Substitutions in a nanobody against a DinB-like domain-containing protein

Target, a DinB-like domain-containing protein from the Terrabacteria group: MLIQELRLIYLREIATLERELALYPDDQSVWTVLPGLPNAGGTLFLHLAGSLQHFFGAVLGKTGYVRNRAAEFSTRDLPRADIQEQLSQARQAVNAAFANIRDVDLEEPFPVVFADEPFSNRLTLLQFSSHLAYHLGQIDFHRRAVTQQHTSANAIDPAGLQEG

Starting nanobody (VHH): QVQLQESGGGLVQPGGSLRLSCAASGYTNDNYFDNWVRQAPGEGREWVSGIIVRTGKTYYADSVKGRFTIARDNVKNTLYLLMDSLKSDDTAVYYCARYPIEDSGTNDTAYWGQGTQVTVSS

The site centred on a largely hydrophobic target loop, Glu108 to Pro118, flanked by a helical patch (His54, Phe55, Ala58, Val59) and the basic residues Lys62, Arg67 and Arg69. The binder's CDR3 ran along the loop and reached the helix, with CDR1, CDR2 and the framework adding contacts. Numbering is sequential along each chain and follows no antibody scheme. All structures were computational predictions, and all outcomes came from evaluating their interfaces rather than from measurement.

1. Tyr99Val, in CDR3, underperformed the starting design, the first incumbent, by a wide margin in silico. The tyrosine had rested against target Phe110 and Pro111, whereas the mutant could not be placed reliably on the target. Valine was probably too short to cover the surface that the ring had occupied.

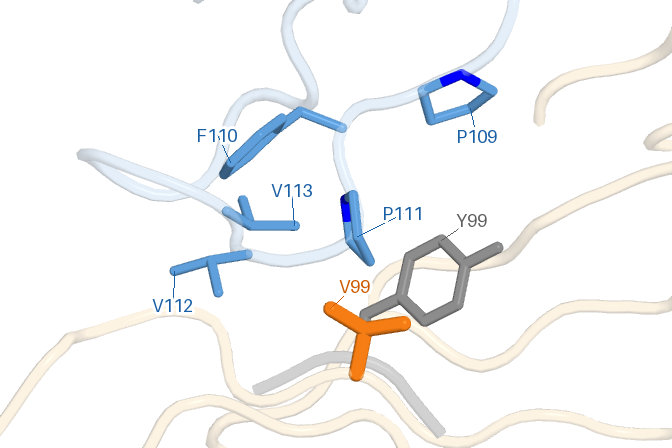
Tyr99Val overlaid on the incumbent's pose near target Phe110 and Pro111, with the old side chain gray, the new one orange and target residues blue. Dashes in these pictures mark polar contacts in a single prediction; the discussion ignores those that don't recur across predictions.

2. Thr109Trp, later in CDR3, gave far lower predicted affinity than the incumbent. Threonine had sat against Ala58 and Val59 of the target helix, and with tryptophan no dependable binding mode emerged. The indole may have been too bulky for so close an approach.

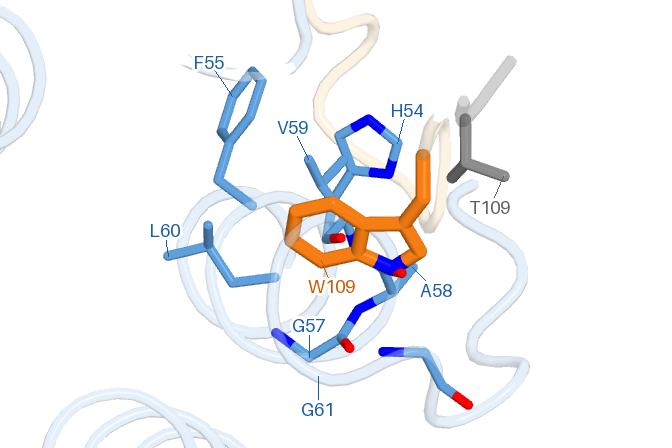
Thr109Trp superimposed on the incumbent's pose, beside target His54, Ala58 and Val59.

3. Thr109Ala underperformed the incumbent in silico. Alanine lost the packing on target Ala58 and Val59 and formed no lasting contact of its own, suggesting that it was too small to reach the helix. Elsewhere, binder Glu102 met target Val112 and a like-charge approach between binder Arg45 and target Lys62 disappeared, but these changes did not compensate.

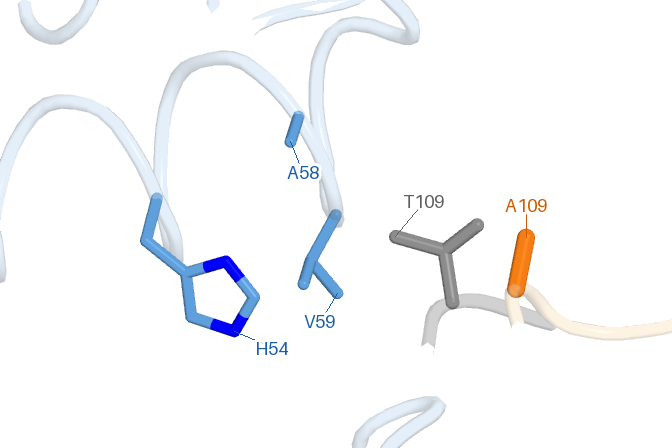
Thr109Ala with target His54, Ala58 and Val59.

4. With Thr109Phe, predicted affinity was lower than the incumbent's. The ring kept contact with target Ala58 but not Val59, while binder Glu102 again met target Val112. Since both smaller and larger replacements had lost ground, threonine's compact, branched shape seemed to suit this surface.

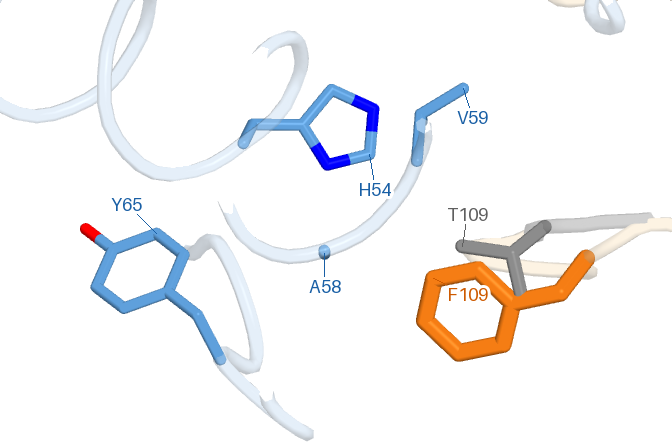
Thr109Phe among target His54, Ala58, Val59 and Tyr65.

5. Phe33Asn/Lys57Thr, in CDR1 and CDR2 respectively, heavily underperformed the incumbent in silico. Binder Phe33 had nestled against target Pro109, Val113 and Pro118, and binder Lys57 had formed a salt bridge with target Glu117. The mutant's position on the target was uncertain. Loss of the hydrophobic ring, the charge pair or both could have been responsible.

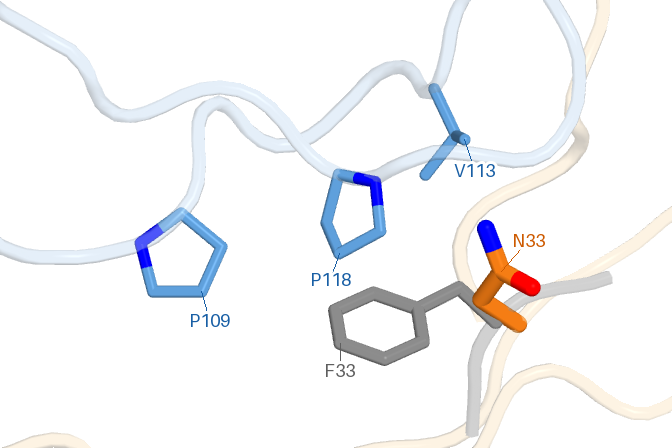
Phe33Asn laid onto the incumbent's pose, with target Pro109, Val113 and Pro118.

6. Asp103Asn/Asp108Arg, both in CDR3, outperformed the starting design in silico and became the incumbent. Asp103 had lacked a consistent partner, and Asn103 only grazed target Asp116. Residue 108 brushed target His54 and Val112 both before and after. Binder Glu102 gained packing on target Val112, but so had it in two poorer mutants, so the contacts did not explain the gain. A less negative CDR3 may have suited the acidic residues of the target loop, though neither substitution was tested alone.

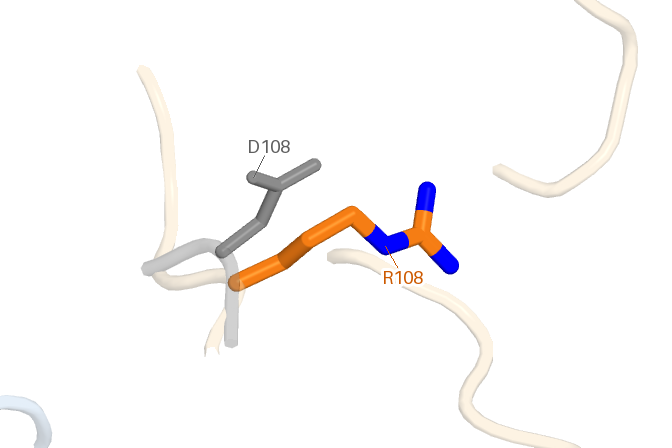
Asp108Arg, with no target residue near enough to be drawn.

7. Pro100Leu, in CDR3, left predicted affinity far lower than that of the new incumbent. Proline had lain against target Val112 and shared a main-chain hydrogen bond with target Val113. The leucine mutant yielded no trustworthy complex. Proline restricts backbone rotation, and it plausibly held this stretch in shape for pairing with the target loop.

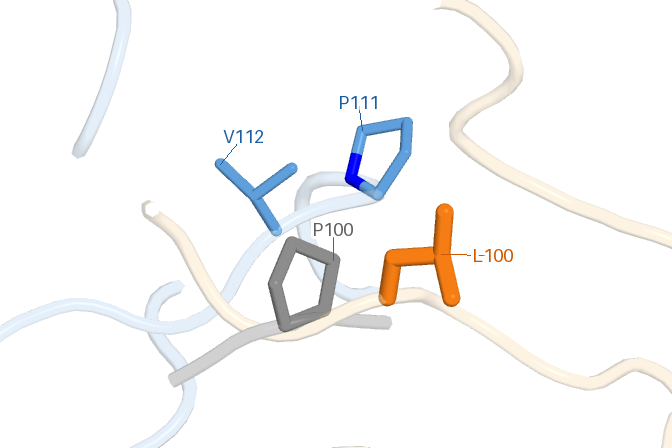
Pro100Leu next to target Pro111 and Val112.

8. Glu102Tyr, in CDR3, gave higher predicted affinity and was carried forward. Glutamate had contacted target Val112 and made a backbone hydrogen bond to Val113. Tyrosine preserved both and added packing against target Phe55 and Phe114. An aromatic ring probably suited this nonpolar cluster better than a carboxylate, which is costly to remove from water.

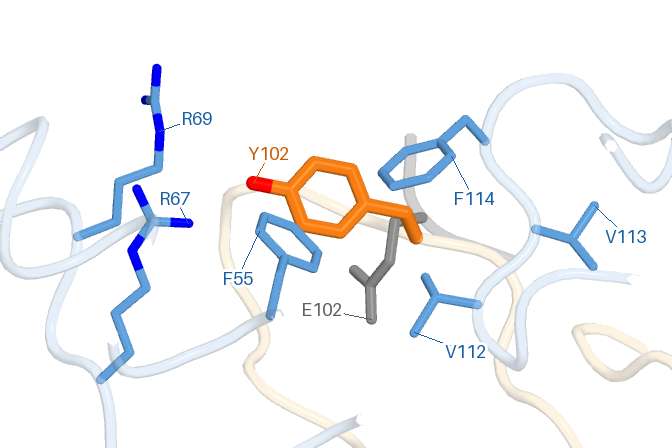
Glu102Tyr with target Phe55, Val112, Val113 and Phe114.

9. The CDR3 mutant Tyr99Ser/Ile101Phe greatly underperformed the incumbent in silico. Binder Tyr99 had covered target Phe110 and Pro111, and binder Ile101 had leaned on target Val113. No reliable pose was found after the change. Given mutant 1, losing the tyrosine may have been enough, and the effect of phenylalanine at 101 remained unresolved.

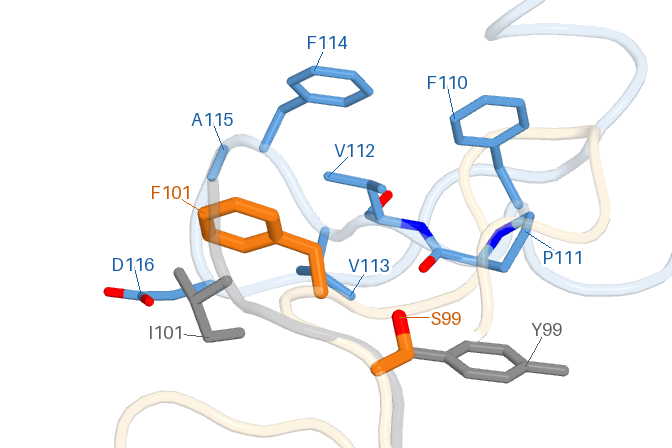
Tyr99Ser/Ile101Phe overlaid on the incumbent's pose, along target Phe110 to Asp116.

10. Ser104Glu, in CDR3, left predicted affinity essentially unchanged and was not kept. Serine had only skimmed target Arg69, whereas glutamate lay against it and formed a salt bridge. The attraction may have been offset by the cost of desolvating and ordering two flexible, charged side chains.

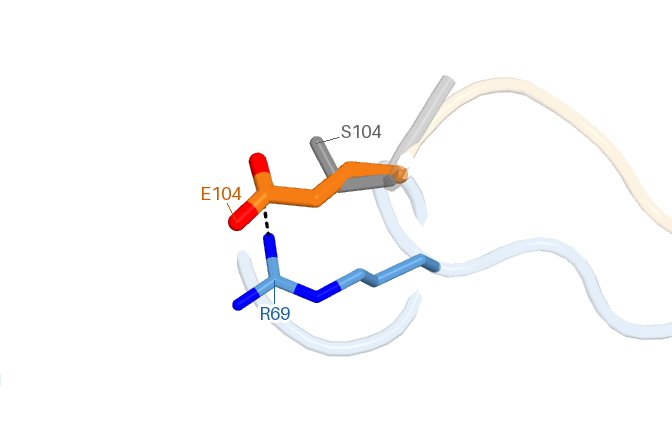
Ser104Glu beside target Arg69.

11. For Tyr99Gly, predicted affinity was much lower than for the incumbent. Glycine removed the side chain that had rested on target Phe110 and Pro111, and the mutant had no well-defined placement. Added backbone flexibility could have contributed, but the feature shared with the valine and serine mutants was loss of the large aromatic side chain.

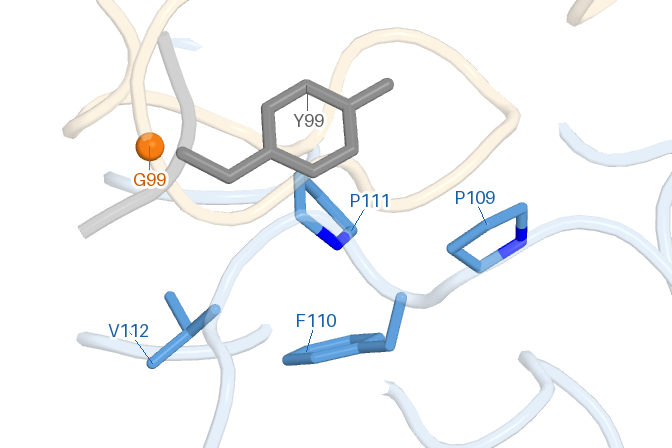
Tyr99Gly superimposed on the incumbent's pose, by target Pro109 to Val112.

12. Tyr102Phe underperformed in silico, so the incumbent kept its tyrosine. Both rings contacted target Phe55, Val112 and Phe114, and the backbone hydrogen bond to Val113 persisted. The contacts therefore left the difference unexplained. The hydroxyl may have suited the polar edge of the patch, near target Arg67 and Arg69.

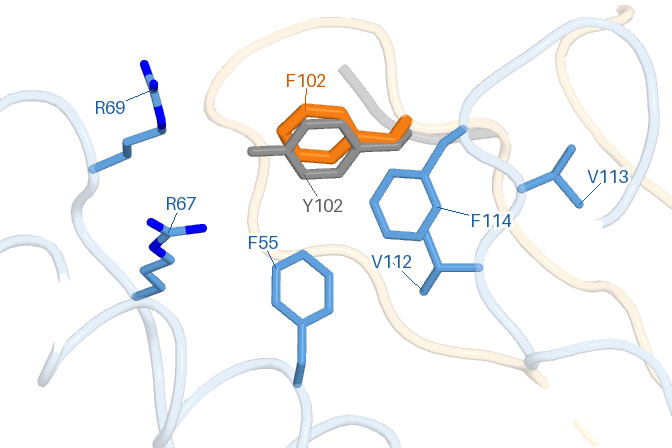
Tyr102Phe with target Phe55, Arg67, Arg69, Val112 and Phe114.

13. Ala110Pro, near the end of CDR3, outperformed the incumbent in silico and replaced it. Alanine had scarcely reached target Pro111, while proline settled against both Pro111 and Val59. Binder Pro100 regained packing on target Val112, and framework Trp112 met target Lys62. The hydrogen bond from binder Asn107 shifted from the backbone of target Arg67 to its side chain. Proline probably filled a small gap between the target's helix and loop, and may also have stiffened CDR3.

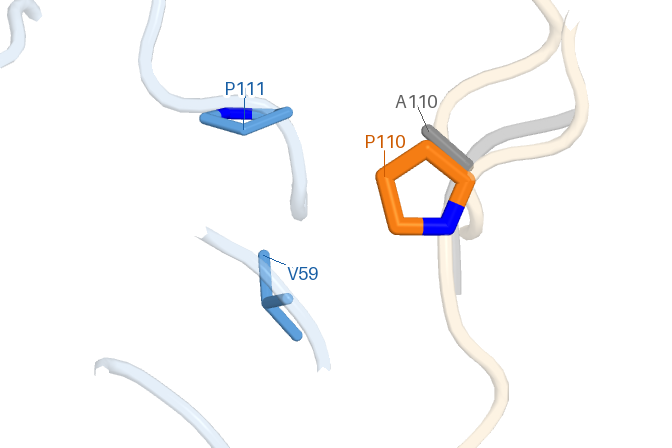
Ala110Pro with target Val59 and Pro111.

14. Asn107Tyr, in CDR3, had lower predicted affinity than the incumbent. Asparagine had lain against target Arg67 and hydrogen-bonded to it. Tyrosine spread across target His54, Arg67 and Arg69, and bonded to Arg69 instead. The broader contact apparently did not repay the lost bond or the cost of fitting a ring among polar residues.

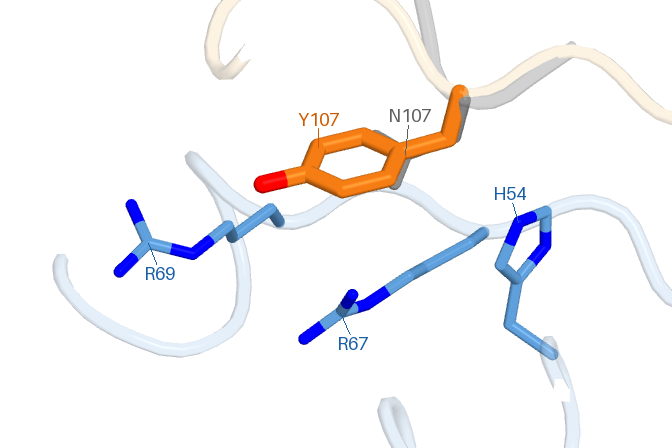
Asn107Tyr among target His54, Arg67 and Arg69.

15. Pro110Lys sharply underperformed the incumbent in silico. Proline had bridged target Val59 and Pro111, but the lysine mutant could not be positioned with confidence. A long, charged side chain was probably a poor match for a tight, nonpolar space that had accepted alanine and favored proline.

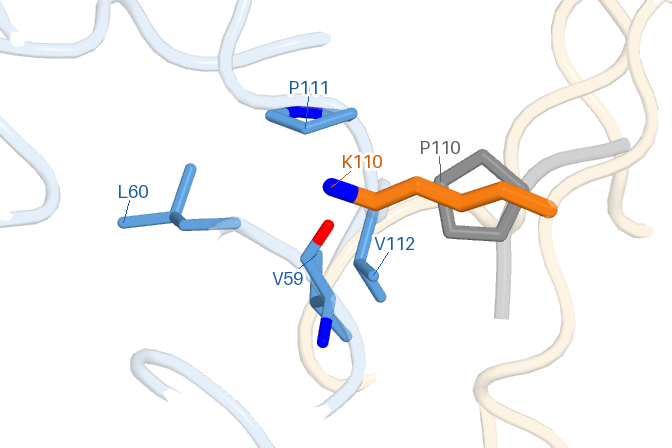
Pro110Lys laid onto the incumbent's pose, near target Val59, Leu60, Pro111 and Val112.

The best design overall carried Glu102Tyr/Asp103Asn/Asp108Arg/Ala110Pro, and its predicted affinity was far higher than that of the starting nanobody. Its interface was modelled with confidence.

Final sequence: QVQLQESGGGLVQPGGSLRLSCAASGYTNDNYFDNWVRQAPGEGREWVSGIIVRTGKTYYADSVKGRFTIARDNVKNTLYLLMDSLKSDDTAVYYCARYPIYNSGTNRTPYWGQGTQVTVSS

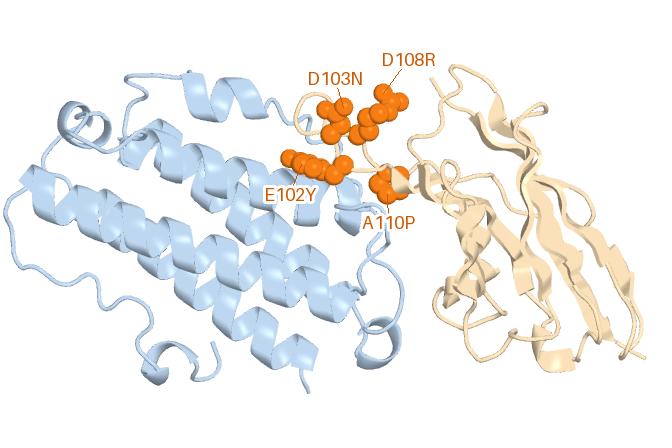
The whole final complex, with the target pale blue, the binder pale orange and side chains that differ from the start as orange spheres.

Against this target, the predictions favored a CDR3 that paired its backbone with target Val113 and covered the surrounding hydrophobic surface. On the binder, that meant a large aromatic residue at 99, proline at 100, and tyrosine rather than glutamate or phenylalanine at 102. Near the target helix, compact side chains did best, with threonine at 109 and proline at 110, while the small, polar Asn107 suited target Arg67. Binder Asn103 and Arg108 were favored as a pair. Binder Phe33, Lys57 and Ile101 kept their contacts in the final model, although their individual contributions were never isolated.

The predictions disfavored shrinking binder residue 99, putting leucine at 100, using alanine or an aromatic ring at 109, placing lysine at 110, and removing Phe33 and Lys57 together. Extra contact with target Arg69 from position 104 or 107 brought no predicted benefit, whereas closely fitted packing on the target's Phe55, Val59, Pro111 and Phe114 accompanied higher predicted affinity.